# Reading a nanobody interface with thioredoxin, one substitution at a time

The target is a thioredoxin from Bacillales, a member of the family of small proteins that carry out thiol–disulfide exchange. The site is the exposed surface around its pair of active-site cysteines, formed by several loops and the neighbouring helices.

Target sequence: MSINIASIDNYQELVKEGFVIVDFYTDFCAPCKRFAKILDDVDFEMSFVNIVKVNATHYPELAERFDIKASPTVLFYKDNVIVEQHVGVIEMEPLKEKIASYIY

Starting binder, a 121-residue nanobody: QVQLVESGGGLVQAGGSLRLSCAASGFTLSNTIVHWYRQAPGKEREWVAAIIMRTGSTHYADSVKGRFTISRDNAKNTVYLQMNSLKPEDTAVYYCNVEKAEDGYALYKYWGQGTQVTVSS

A model of the two together, with the target as the first chain:
Amino acid sequence: MSINIASIDNYQELVKEGFVIVDFYTDFCAPCKRFAKILDDVDFEMSFVNIVKVNATHYPELAERFDIKASPTVLFYKDNVIVEQHVGVIEMEPLKEKIASYIY
Amino acid sequence: QVQLVESGGGLVQAGGSLRLSCAASGFTLSNTIVHWYRQAPGKEREWVAAIIMRTGSTHYADSVKGRFTISRDNAKNTVYLQMNSLKPEDTAVYYCNVEKAEDGYALYKYWGQGTQVTVSS
């Protein structure tokens, strides 16, 4: 339904329920900007998917907590559990297929 | 052996200046993004400034714009943070951090040990 901006204080609340896509990105990252547009499209087409964005440039402690070593990196949560991690951009159609696999 | 060494910290009165250095060894900074962060006791690290080494483009947190200048010396494999008009709020341990872009963006690969900056009123 929405794209939410994470901080140290709200991260856990944002990922605790349902299916959540977490995008760890950095400033000055061209692949990150391209992936952000894909996520905007997913948010529009699949309003039931919650998207959380973490700016790892401004929140390095969050990135360190999950051992994030590259941007963009995507965490998929289902009911407060990380079910998958992906390094790099996920294109629109593979992303939609992956979402469908976790919803059903 | 890969290292980042911050130096140039110290005690200075409000309104004063300091220049910090971040020297890299064991790798070159030429295709990286070099960041400065700072951390006051009991607080999270705060992003301060960045320089994109390939282009020389610089970027600053709003709290330091106009007072701090990040620059580079490619021959010395070193980045500098010139800090002017220092305020007590600038008191912190200052860290440099390198983000490599060679295979995508590699986050937080190299941190230095930090250098203490203390600004008294």

Numbering is sequential along each chain, with no antibody numbering scheme. All structures and binding effects here are computed, and none has been measured at the bench.

At the start, binder residues Ile33 and His35 (CDR1), Ala50, Ile52 and His59 (CDR2) and Trp47 (framework) surround target Phe28. CDR3 reaches target Thr26 and the Ile68–Ala70 loop, while the framework covers target Thr57, Pro60 and Glu61. Each trial makes one substitution in the incumbent, the best design so far, and is judged against it.

## Trial 1: E99T

E99T brings a large predicted loss. Glu99 in CDR3 hydrogen-bonds to target Thr26, whereas threonine holds no lasting contact with the target. The shorter side chain probably cannot span the gap, and a new salt bridge from binder Arg45 to target Glu61 does not compensate.

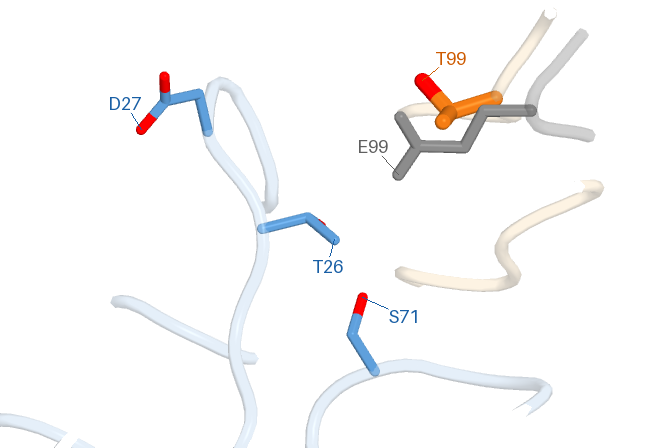
E99T near target Thr26, Asp27 and Ser71, with the old side chain in gray, the new one in orange and target residues in blue. Throughout, dashed lines are the polar contacts of just the one model drawn; a bond that most other predictions lack is treated as absent in the text.

## Trial 2: L107Y

L107Y gives a predicted gain and becomes the incumbent. In CDR3, Leu107 lies against target Thr26, Ile68, Lys69 and Ala70, with a backbone hydrogen bond to Lys69. Tyrosine touches only Lys69, but its neighbours move: binder Tyr108 takes over leucine's place, and Ala106 meets target Cys29 and pairs backbones with Ser71. The benefit seems to come from this repositioning of the loop.

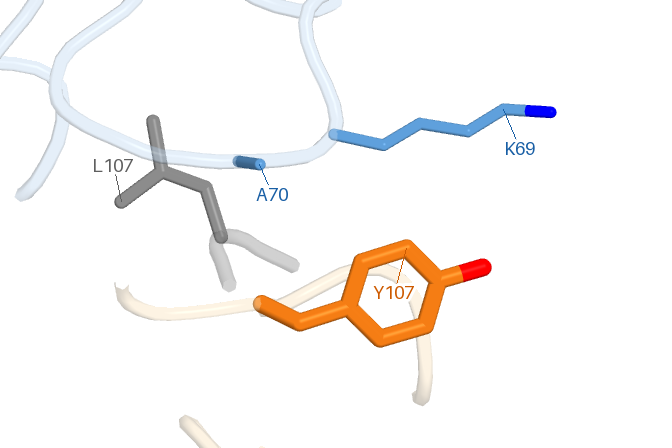
L107Y beside target Lys69 and Ala70, with the old binder laid onto the new pose.

## Trial 3: A50L

The outcome of A50L is a predicted loss. Both alanine and leucine at this CDR2 position touch target Phe28, but with leucine, binder His35 loses that ring and Tyr107 leaves target Lys69. The extra bulk likely crowds the pocket around Phe28.

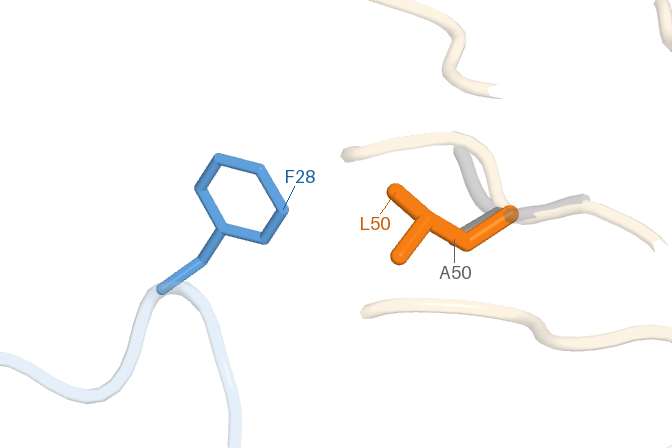
A50L next to target Phe28.

## Trial 4: H59W

With H59W, the predicted loss is large. Tryptophan keeps the contact that His59 in CDR2 makes with target Phe28, yet CDR3 loses contacts with target Val87, Ser71 and Lys69. The larger ring may disturb how the whole binder sits.

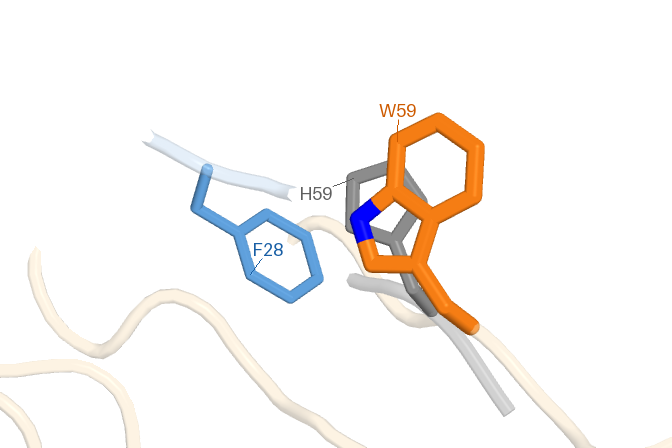
H59W next to target Phe28.

## Trial 5: Y107F

Y107F leads to a predicted loss. Phenylalanine rests on target Lys69 as tyrosine does, but binder Tyr108 loses its packing with Lys69 and Ala70 and its hydrogen bond to Ser71. The missing hydroxyl has no hydrogen bond to the target in the incumbent, so its contribution may be indirect.

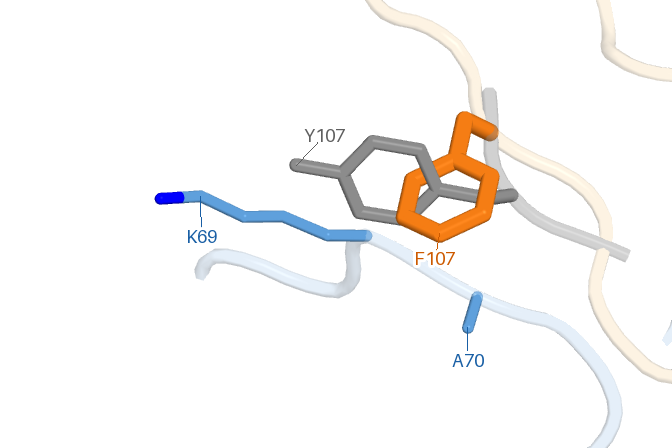
Y107F beside target Lys69 and Ala70.

## Trial 6: A50S

A large predicted loss follows A50S. Serine only grazes target Phe28, which alanine sits against, and CDR3 gives up contacts with target Lys69 and Ser71. Together with the leucine result, this suggests that position 50 should be both small and nonpolar.

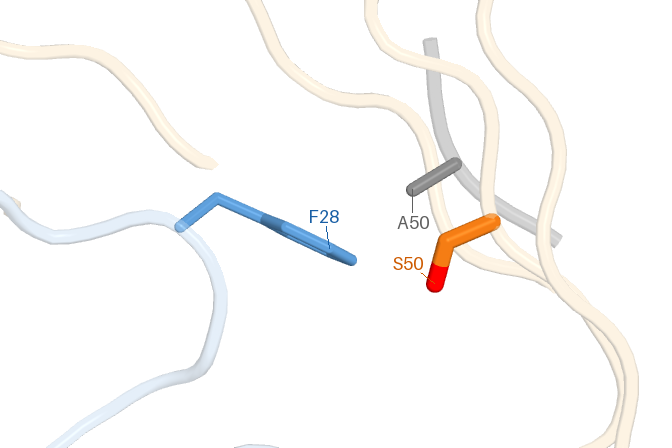
A50S next to target Phe28.

## Trial 7: I33M

I33M also produces a large predicted loss. Methionine keeps this CDR1 position in contact with target Phe28, but binder Ala50 loses the ring and Tyr107 loses target Lys69. A longer, flexible hydrophobic chain may shape the pocket less well than branched isoleucine.

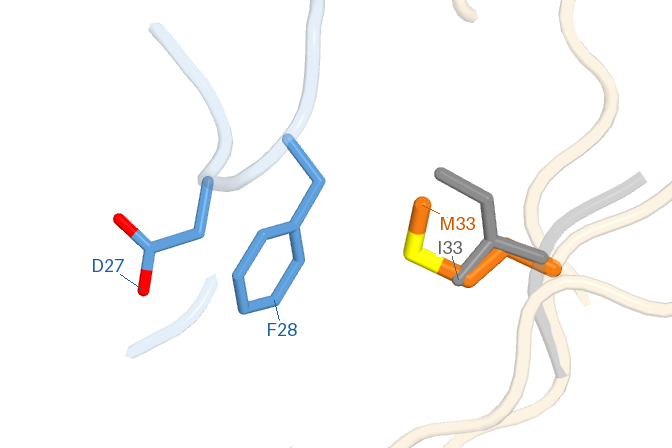
I33M beside target Asp27 and Phe28.

## Trial 8: Y105W

For Y105W, the result is a predicted loss. Tyr105 in CDR3 lies against target Ala70 and Val87, while tryptophan touches Gly88 instead. Binder Ala106 and Tyr108 also shed contacts, so the bigger ring appears to displace the loop.

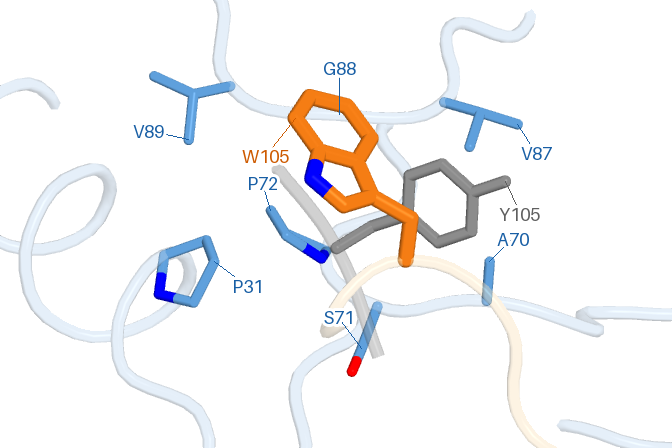
Y105W among target Ala70, Val87, Gly88 and nearby residues.

## Trial 9: I33Q

I33Q leaves predicted binding about unchanged, and the incumbent stays. Glutamine trades isoleucine's packing against target Phe28 for a hydrogen bond to that residue's backbone. Binder Ala50 loses the ring, as it does with methionine, but here the new bond may offset the cost.

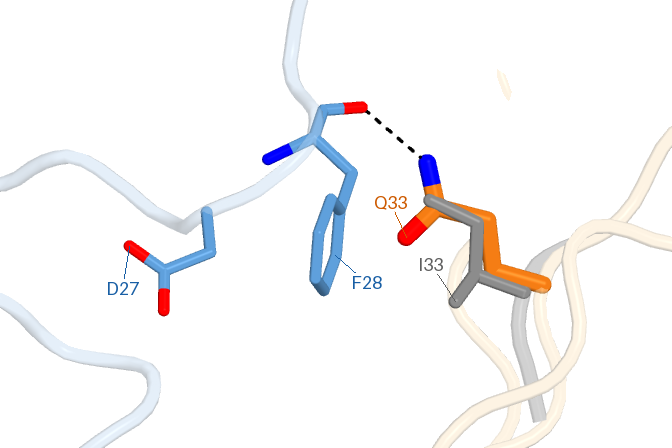
I33Q beside target Asp27 and Phe28.

## Trial 10: Y105S

Y105S registers a predicted loss. Serine merely brushes target Ala70 and lacks tyrosine's contact with Val87, while binder Ala106 lets go of target Cys29 and Ser71. With both a larger and a smaller residue faring worse, tyrosine seems well sized for this loop arrangement.

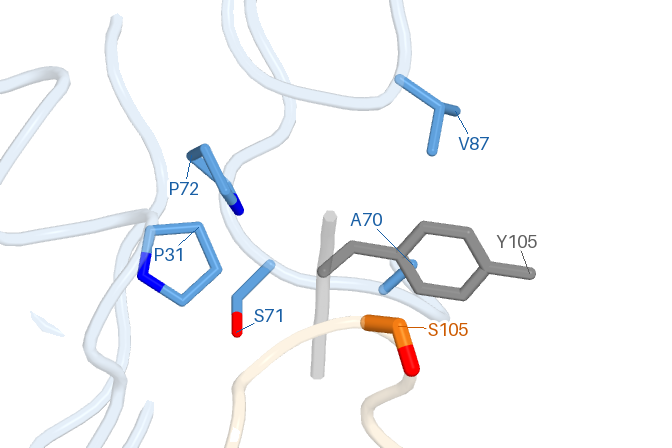
Y105S near target Ala70, Ser71 and Val87.

## Trial 11: H59T

H59T causes a large predicted loss. Threonine still touches target Phe28, but binder Tyr107 and Lys109 leave target Lys69, and Tyr108 loses its hydrogen bond to Ser71. Excess bulk therefore cannot be the whole story at position 59.

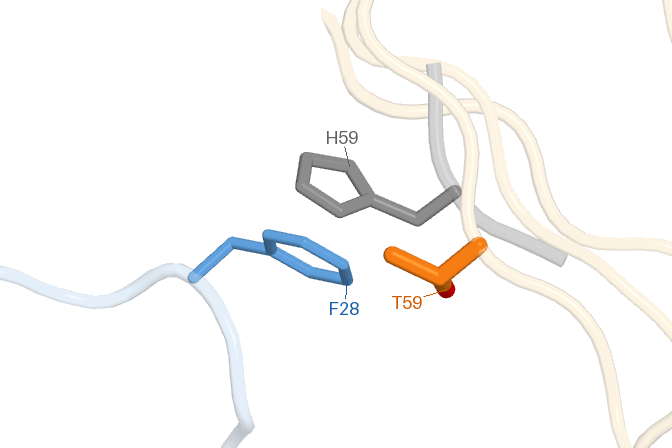
H59T next to target Phe28.

## Trial 12: Y108S

Y108S comes out as a large predicted loss. Tyr108 in CDR3 nestles among target Thr26, Ala56 and Ile68 through Ser71, hydrogen-bonding to Ser71 and the Lys69 backbone. Serine sustains none of this, and the binder settles into a different position. The ring evidently serves as an anchor.

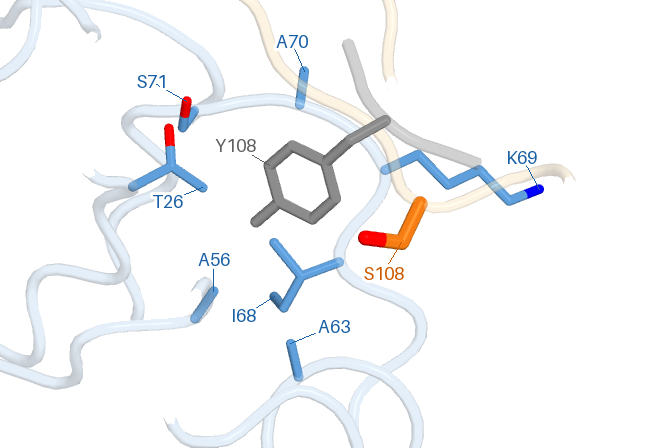
Y108S among target Thr26, Ala56 and Ile68 through Ser71.

## Trial 13: H59I

The predicted loss from H59I is large. Isoleucine preserves the contact with target Phe28, and binder Tyr107 merely slides from target Lys69 to Ala70, which hardly explains the drop. Given all three replacements, histidine's compact, flat, polar ring may be what fits here.

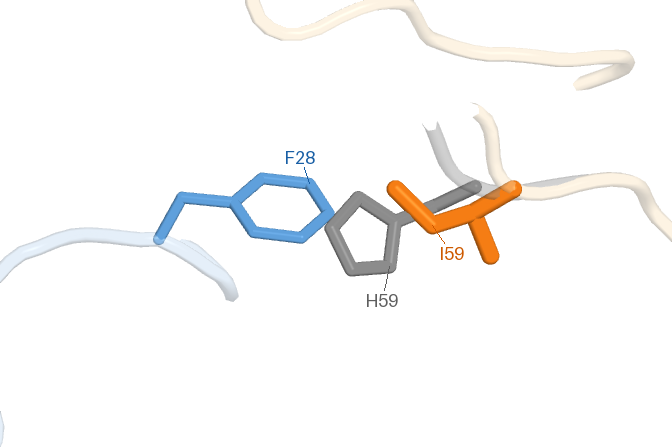
H59I next to target Phe28.

## Trial 14: H35F

H35F yields a large predicted loss. At this CDR1 position, phenylalanine keeps histidine's contact with target Phe28 and adds Thr57, while binder Tyr108 loses its hydrogen bond to target Ser71. The extra contact may come at the price of a ring too large or too nonpolar for the pocket.

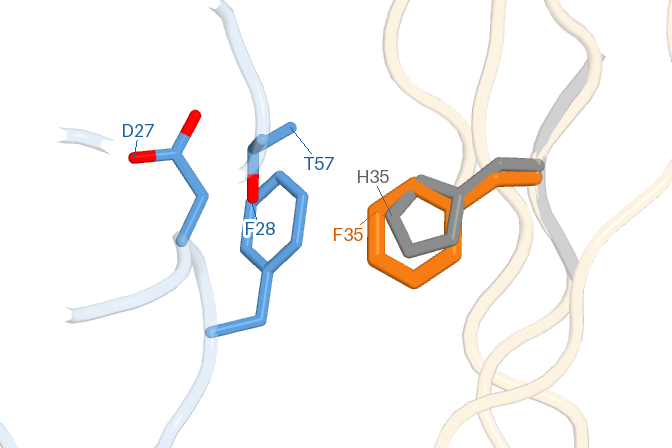
H35F near target Asp27, Phe28 and Thr57.

## Trial 15: K109F

K109F delivers a predicted gain and joins L107Y in the incumbent. Lys109 in CDR3 touches only target Lys69. Phenylalanine fits against Thr26 and Ile68 through Ser71 and pairs backbones with Lys69, taking over the anchoring role of binder Tyr108.

The rest of the loop moves along. Tyr108 now covers target Ala70 and Val87, Tyr107 reaches Cys29 and Pro31 and bonds to the Ser71 backbone, and Tyr105 pairs backbones with Val89. The gain plausibly reflects both the new anchor and this wider coverage.

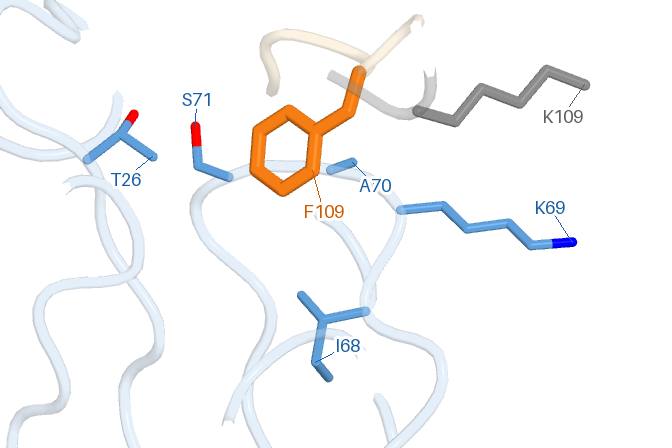
K109F among target Thr26 and Ile68 through Ser71.

## Trial 16: Y105R

Y105R makes little predicted difference and is not kept. Arginine retains tyrosine's backbone pairing with target Val89 and replaces the packing there with hydrogen bonds to target His86 and the Val89 backbone. In the rearranged loop, polar contacts seem able to stand in for the ring.

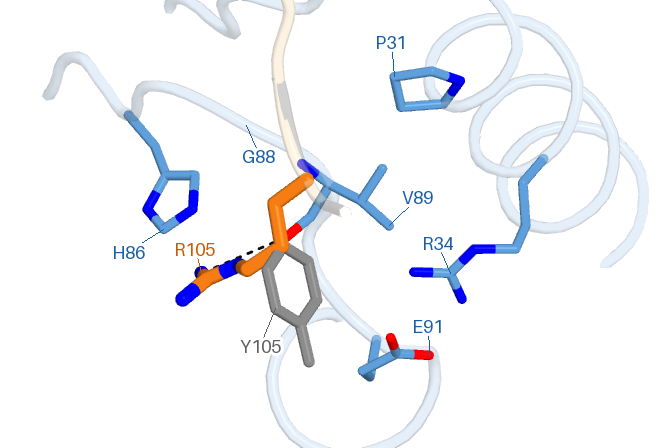
Y105R near target His86, Gly88, Val89 and Glu91.

## Trial 17: Y107L

Y107L, which restores the starting residue, gives a large predicted loss. Tyrosine covers target Cys29 and Pro31 and bonds to the Ser71 backbone, whereas leucine returns to Ala70 and the Lys69 backbone. Binder Tyr105 also loses its pairing with target Val89. Leucine appears to draw CDR3 back toward its original alignment.

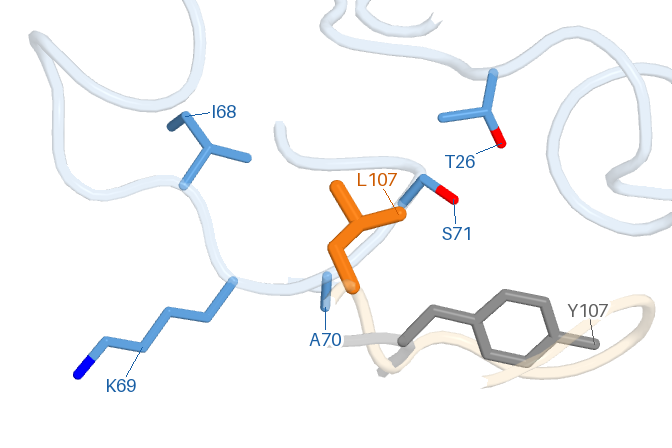
Y107L near target Thr26 and Ile68 through Ser71, with the old binder laid onto the new pose.

## The resulting design

The best design is L107Y+K109F, a large predicted gain over the start, with a confidently modelled interface.

Final sequence: QVQLVESGGGLVQAGGSLRLSCAASGFTLSNTIVHWYRQAPGKEREWVAAIIMRTGSTHYADSVKGRFTISRDNAKNTVYLQMNSLKPEDTAVYYCNVEKAEDGYAYYFYWGQGTQVTVSS

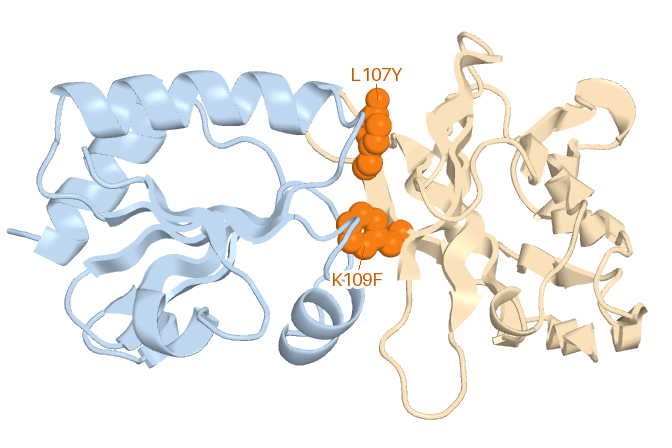
The whole final complex, with the target in pale blue, the binder in pale orange and the L107Y+K109F side chains as orange spheres.

## What this target wants from a binder

The predictions favor a snug pocket around target Phe28, with small, nonpolar alanine at binder position 50 and histidines at 35 and 59. Position 33 accepts isoleucine or a hydrogen-bonding glutamine. Binder Ile52 also lines the pocket but is untested.

They also favor an aromatic anchor beside target Thr26 and Ile68 through Ser71, with backbone pairing to Lys69, supplied in the end by binder Phe109. Tyrosine is preferred at 107, where it covers target Cys29 and Pro31, and glutamate at 99, where it reaches target Thr26. Position 105 takes tyrosine or arginine in the final loop arrangement. Framework residues Tyr37, Gln39, Arg45, Trp47 and Trp111 complete the modelled interface around target Thr57, His58, Pro60, Glu61 and Glu64, though no trial probes them.

The changes to avoid, on these predictions, are adding bulk around Phe28, putting a hydroxyl at 50, replacing either pocket histidine, shortening Glu99, stripping the anchor of its ring and returning leucine to 107. Since CDR3 can slide along this surface, judge each substitution by what happens to its neighbours as well as by its own contacts.